# Side-chain replacements in a nanobody against DAPP1

The target was dual adapter for phosphotyrosine and 3-phosphotyrosine and 3-phosphoinositide (DAPP1).

Target sequence: FWASLGAFLFQLGTKEGYLTKQGGLVKTWKTRWFTLHRNELKYFKDQMSPEPIRILDLTECSAVQFDYSQERVNCFCLVFPFRTFYLCAKTGVEADEWIKILRWKLSQIRKQLDQREGTIRSRSFIFK

Starting nanobody, numbered sequentially along the chain: QVQLVESGGGLVQAGGSLRLSCAASGAIDSIDAFTWFRQAPGKEREFVAAVASFIDLTTYLPSVKGRFTISRDNAKNTVYLQMSSLKPEDTAVYYCGGVNLSRVTPSNLVNYWGQGTQVTVSS

All structures and effects on binding described here were computed, and none was measured.

## 1. Variant N100Q

The replacement N100Q in CDR3 left predicted binding about the same. Binder Asn100 had only grazed target Lys111 and Gln115, and the longer glutamine made no lasting contact, so the original amide probably contributed little. The starting design remained the reference, the best design so far against which each variant was compared.

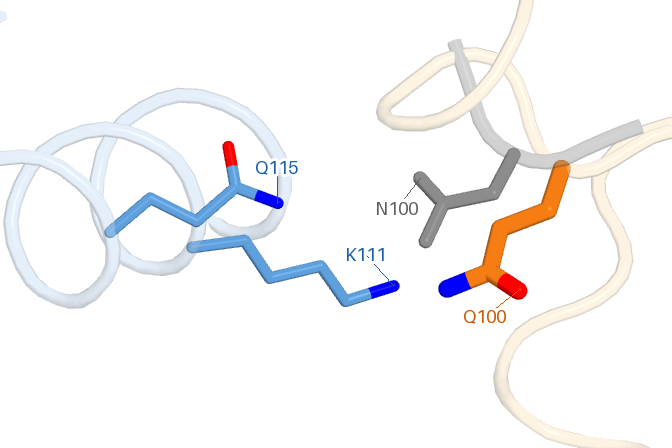
N100Q, with the old side chain in gray, the new one in orange, and target Lys111 and Gln115 in blue. Here and below, any dashes link polar atoms that lie close in one sampled model; the discussion ignores those that don't recur across predictions.

## 2. Variant F54E

F54E in CDR2 was predicted to impair binding severely. Binder Phe54 had rested against target Leu12, Ile101 and Trp104, a hydrophobic patch formed by helical residues. With glutamate, the nanobody could not be placed reliably on the target. A likely reason was that a carboxylate is costly to remove from water and cannot supply the broad nonpolar face of a ring.

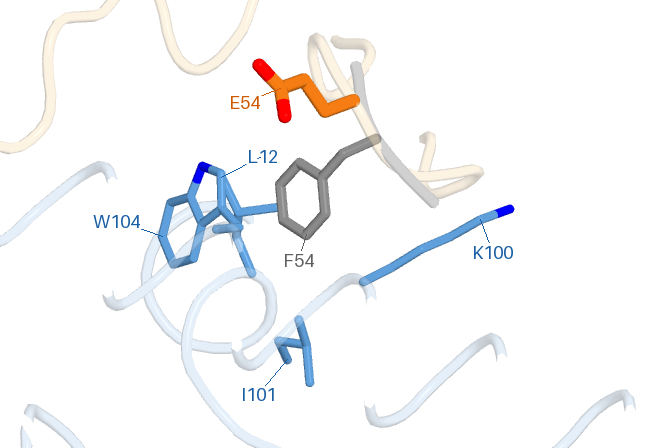
F54E with target Leu12, Lys100, Ile101 and Trp104.

## 3. Variant L57V/T58W/S107G

Combining L57V/T58W/S107G gave a better predicted binder, which became the reference. In CDR2, Val57 kept the contact that leucine had made with target Phe8 but lost the one with Gln11. Binder Trp58, like threonine before it, only brushed target Phe8, and position 107 in CDR3 had no persistent contact in either form.

Elsewhere, binder Asp29 gained a backbone hydrogen bond to target Lys111, and binder Ile55 reached target Glu97. Binder Phe47 and Leu109 lost contact with target Ser4 and Trp2, respectively. These shifts did not clearly explain the gain, and no single replacement could be credited.

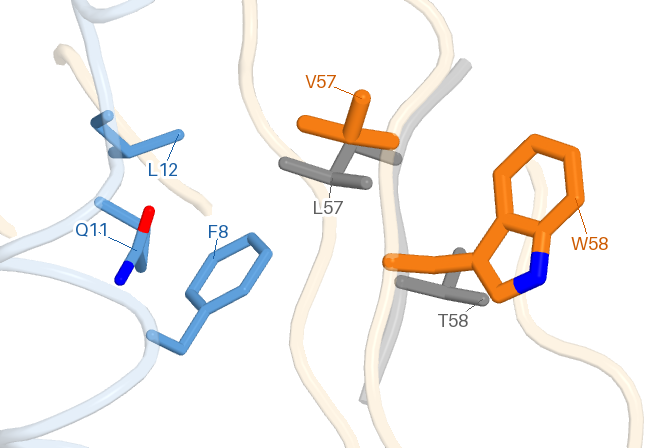
L57V and T58W with target Phe8, Gln11 and Leu12.

## 4. Variant A33L

With A33L in CDR1, the nanobody was a far poorer predicted binder. Binder Ala33 had made only glancing contact with target Phe8, Leu9 and Leu12, and the variant had no dependable bound arrangement. Although those neighbors were hydrophobic, the space beside them may have been too small for leucine.

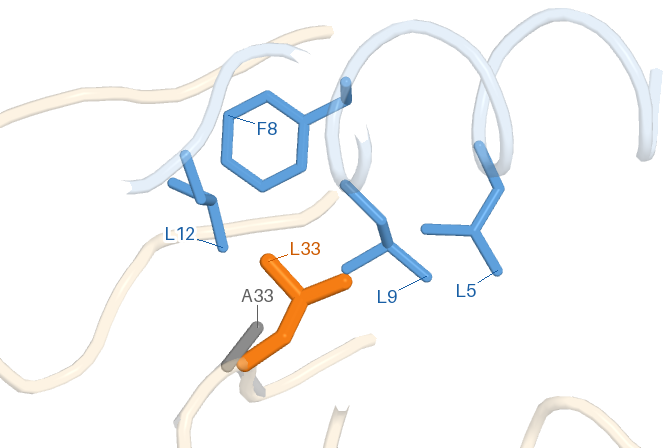
A33L laid onto the earlier design's pose, with target Leu5, Phe8, Leu9 and Leu12.

## 5. Variant F54M

F54M was predicted to impair binding greatly. Where phenylalanine had spanned target Leu12, Ile101 and Trp104, methionine met only Trp104. Gains elsewhere, including a salt bridge from binder Asp32 to target Lys111, did not compensate. Hydrophobicity alone thus seemed insufficient, perhaps because a flexible chain covered the patch less well than a flat ring.

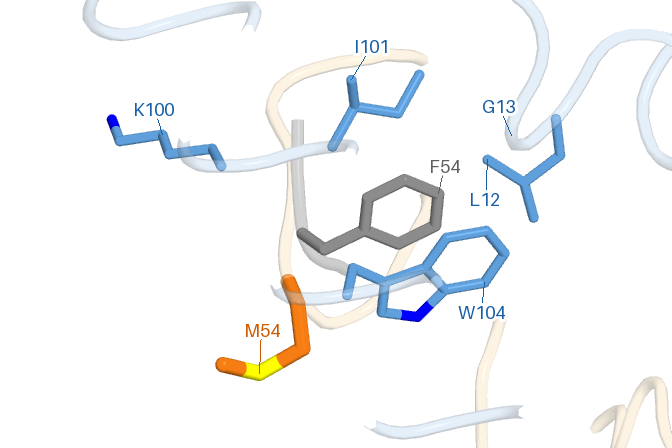
F54M with target Leu12, Gly13, Lys100, Ile101 and Trp104.

## 6. Variant A52I

The CDR2 replacement A52I produced a much poorer predicted binder. The methyl group of binder Ala52 had already lain against target Leu12, and with isoleucine no trustworthy complex emerged. A bulkier, branched side chain probably crowded a place where the two proteins were close.

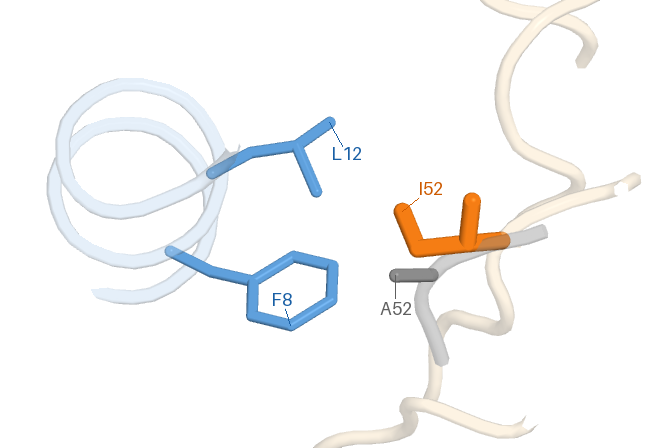
A52I beside target Phe8 and Leu12.

## 7. Variant A33Y

A33Y was predicted to impair binding sharply. Alanine's light contacts with target Phe8, Leu9 and Leu12 gave way to a complex too uncertain to interpret. An aromatic ring fared like leucine, which supported the idea that room at binder position 33 was limited.

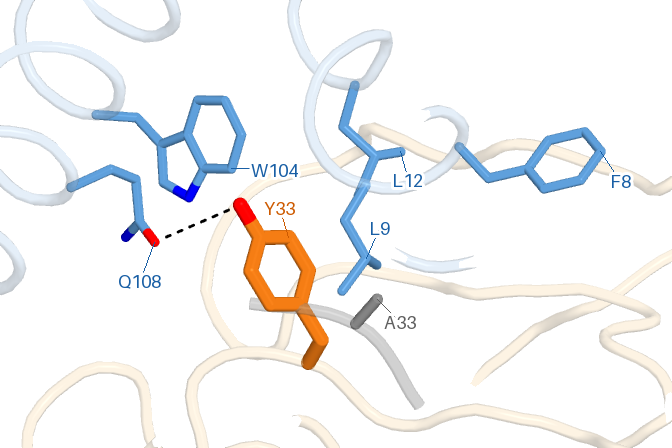
A33Y with target Phe8, Leu9, Leu12, Trp104 and Gln108.

## 8. Variant A33M

The A33M variant was a far poorer predicted binder. Methionine is unbranched and can adapt to irregular cavities, yet substituting it for the alanine near target Phe8, Leu9 and Leu12 again left the binding geometry unresolved. Three differently shaped side chains had now failed here, pointing to size as the common problem.

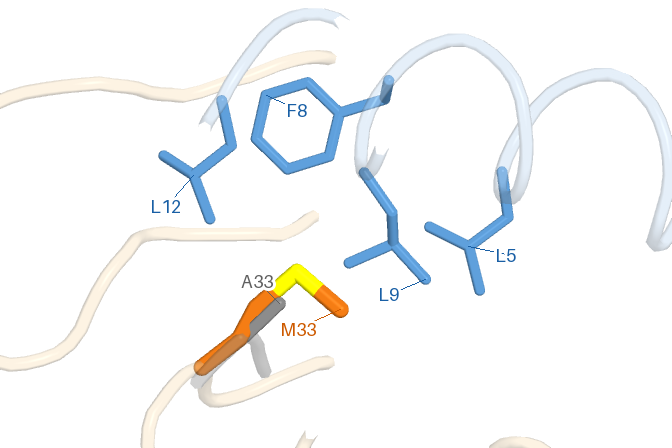
A33M with target Leu5, Phe8, Leu9 and Leu12.

## 9. Variant V57R

V57R was predicted to improve binding and was carried into the reference. Binder Val57 had contacted only target Phe8. Arginine lay along target Phe8 and Leu12, formed hydrogen bonds to the backbone of Gln11, Leu12 and Thr14, and made a salt bridge with Glu97.

Carbonyl groups at the end of a helix often lack partners within it, so this site plausibly suited a long side chain with a nonpolar stem and a positive, hydrogen-donating tip. The benefits apparently outweighed both the nearby positive charge of target Lys15 and the loss of binder Asp29's hydrogen bond. Binder Glu46 and Leu109 also picked up contacts with target Phe1 and Trp2, respectively.

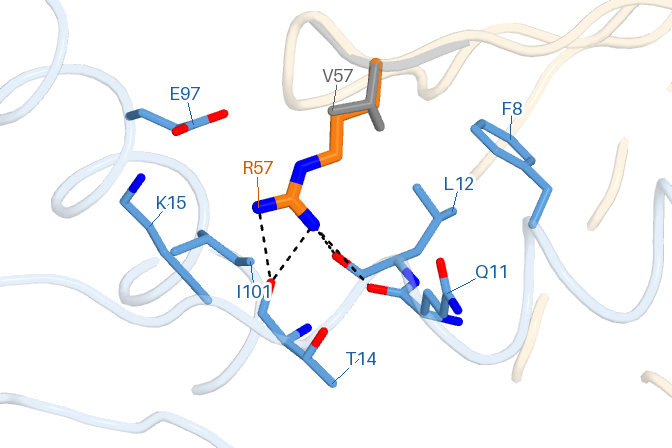
V57R with target Phe8, Gln11, Leu12, Thr14, Lys15 and Glu97.

## 10. Variant R57Y

R57Y made the nanobody a much poorer predicted binder. Tyrosine sat against target Phe8, Gln11 and Leu12 but reproduced neither the backbone hydrogen bonds nor the salt bridge with Glu97. Binder Thr35 also lost touch with target Leu5. The comparison suggested that arginine's polar interactions mattered more than simply filling the site.

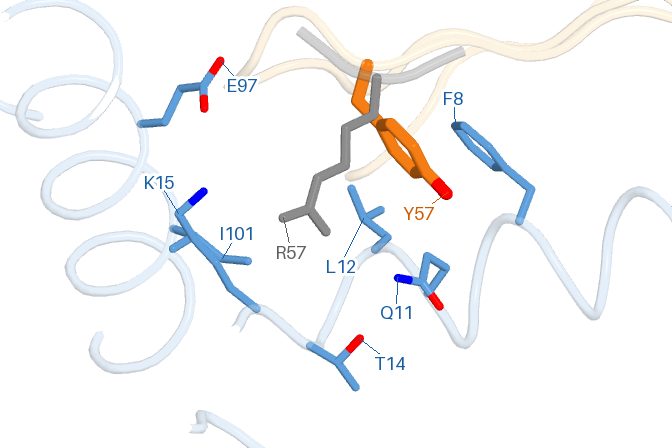
R57Y with target Phe8, Gln11, Leu12, Thr14 and Glu97.

## 11. Variant F54K

The replacement F54K was predicted to impair binding. Lysine kept contact with target Trp104 but lost Leu12 and Ile101, and binder Arg57 no longer paired with target Glu97. Binder Asp56 gained a salt bridge to target Lys100 while approaching the similarly charged target Asp96. Incomplete coverage of the hydrophobic patch was again a likely cost.

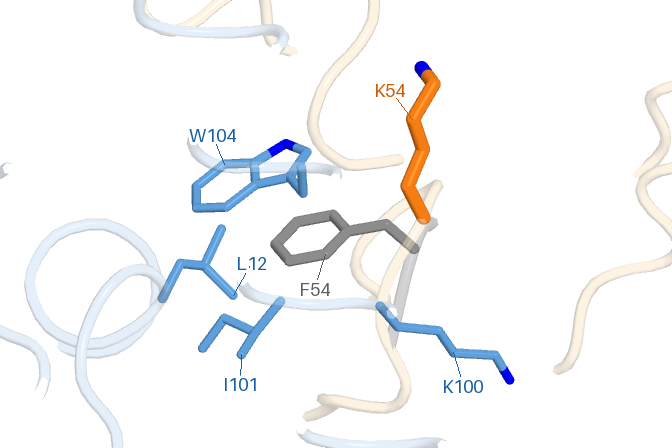
F54K with target Leu12, Lys100, Ile101 and Trp104.

## 12. Variant S102L

S102L in CDR3 yielded a better predicted binder, which became the reference. Binder Ser102 had scarcely reached target Gln108, whereas leucine nestled against Gln108, Lys111 and Gln112. These helical residues have polar tips, but their methylene groups offer nonpolar surface, which probably suited leucine. The backbone hydrogen bond between binder Asp29 and target Lys111 returned, while binder Leu109 lost contact with target Trp2.

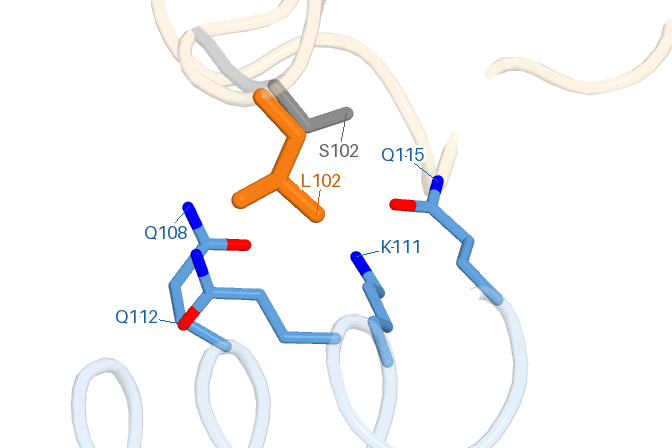
S102L with target Gln108, Lys111, Gln112 and Gln115.

## 13. Variant S30G

S30G in CDR1 was predicted neither to improve nor to impair binding appreciably, and the reference was kept. Serine and glycine both made only marginal contact with target Lys111, suggesting that the hydroxyl group was dispensable. A new contact between binder Pro62 and target Phe1 brought no evident advantage.

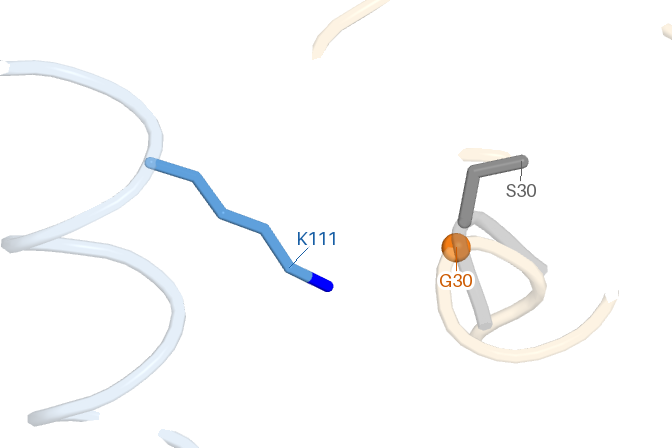
S30G beside target Lys111.

## 14. Variant F54M

F54M, now made in the reference carrying Arg57 and Leu102, gave a poorer predicted binder. Methionine once more retained target Trp104 while losing Leu12 and Ile101. Binder Arg57 lost its salt bridge, and target Gln108 exchanged its contact with binder Leu102 for a hydrogen bond with binder Asp32. The preference for phenylalanine therefore held in both backgrounds.

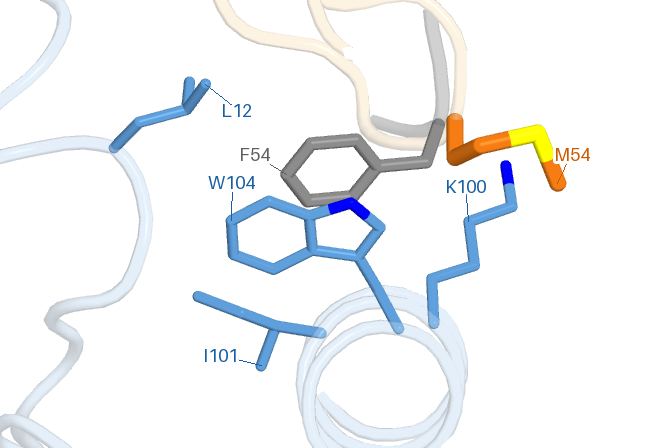
F54M with target Leu12, Lys100, Ile101 and Trp104.

## 15. Variant L101I

With L101I in CDR3, predicted binding was essentially unchanged, and the replacement was not adopted. Leucine had touched target Leu9 and Trp104, while isoleucine reached only Trp104. Binder Leu102 also lost contact with target Gln108. The contacts did not explain why these losses were tolerated.

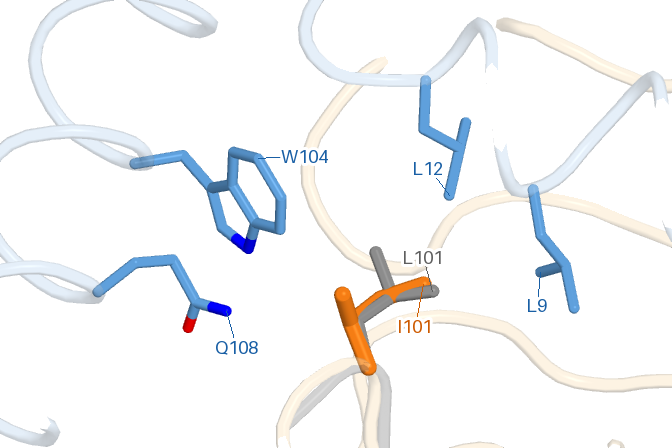
L101I with target Leu9, Leu12, Trp104 and Gln108.

## 16. Variant R57L

Restoring the starting residue through R57L was predicted to impair binding. Leucine resumed its contacts with target Phe8 and Gln11, but its side chain could neither donate hydrogen bonds to the target backbone nor pair with Glu97. As with tyrosine, nonpolar contact seemed an inadequate substitute for arginine's charged tip.

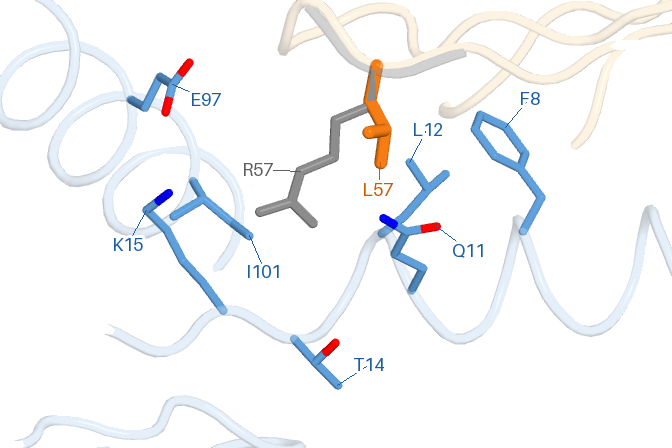
R57L with target Phe8, Gln11, Leu12, Thr14 and Glu97.

## 17. Variant A52Y/V99Y/L102N

The triple variant A52Y/V99Y/L102N was a far poorer predicted binder. In the reference, binder Ala52 had met target Leu12, binder Val99 had met target Leu9, and binder Leu102 had covered target Gln108, Lys111 and Gln112. The variant could not be positioned with any certainty. Crowding by either tyrosine and loss of leucine's nonpolar surface were all plausible causes, but their effects could not be separated.

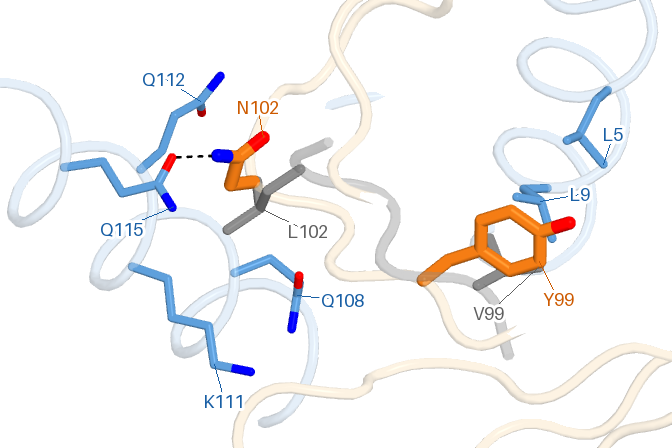
V99Y and L102N with target Leu5, Leu9, Gln108, Lys111 and Gln112.

## 18. Variant T35Y

T35Y in CDR1 was predicted to impair binding. Tyrosine kept threonine's contact with target Leu5 and added Leu9, and binder Leu109 gained target Trp2 and Leu9. However, binder Val99 lost target Leu9, and binder Arg57 lost both its contact with target Phe8 and its salt bridge with Glu97. The larger ring may have gained local contact by disturbing more valuable interactions elsewhere.

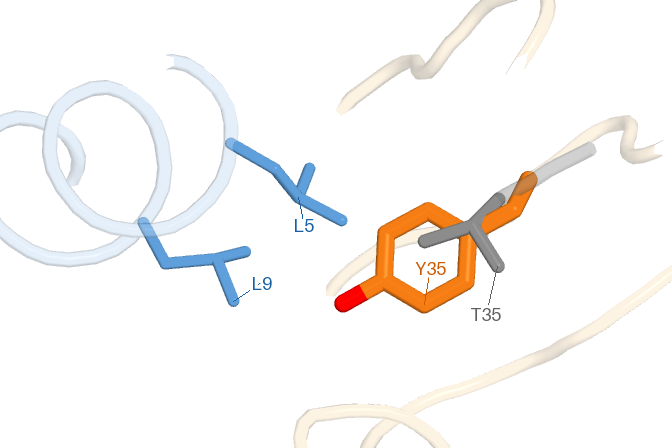
T35Y beside target Leu5 and Leu9.

## The final design and what the predictions favored

The best design overall was variant 12, a far better predicted binder than the starting nanobody, with a confidently modelled interface. It differed from the start by L57R/T58W/S102L/S107G.

Final sequence: QVQLVESGGGLVQAGGSLRLSCAASGAIDSIDAFTWFRQAPGKEREFVAAVASFIDRWTYLPSVKGRFTISRDNAKNTVYLQMSSLKPEDTAVYYCGGVNLLRVTPGNLVNYWGQGTQVTVSS

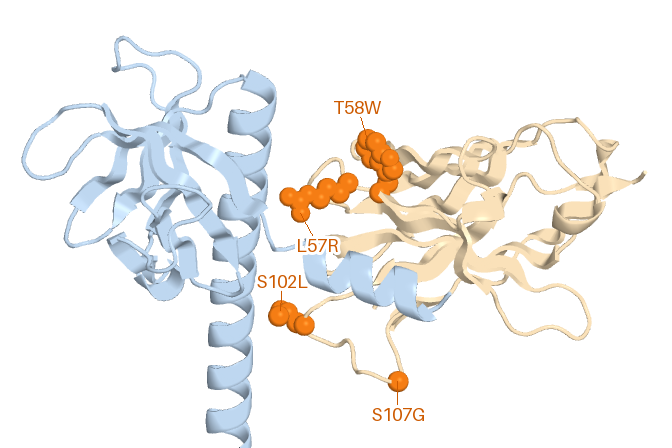
The final complex, with the target in pale blue, the binder in pale orange, and side chains that differ from the start as orange spheres.

The predictions favored a largely hydrophobic interface with well-placed polar interactions. At binder position 54 they preferred phenylalanine, spanning target Leu12, Ile101 and Trp104. At position 57 they preferred arginine, reaching the target backbone at Gln11, Leu12 and Thr14 and the charge of Glu97. At position 102 they preferred leucine to serine, against target Gln108, Lys111 and Gln112.

Around these positions, binder Thr35, Phe37, Phe47 and Val99 covered the target's nonpolar stretch of Phe1, Trp2, Leu5 and Leu9, and binder Asp32 formed a hydrogen bond with target Trp104, although most of these were never varied alone. Binder positions 30, 100 and 101 tolerated the modest replacements tried, and the individual value of Trp58 and Gly107 remained unknown.

The predictions favored keeping alanine at binder positions 33 and 52, even beside hydrophobic target residues. They argued against adding bulk there or at position 35, replacing the ring at 54 with a flexible or charged chain, and exchanging Arg57 for a side chain that offered only nonpolar contact.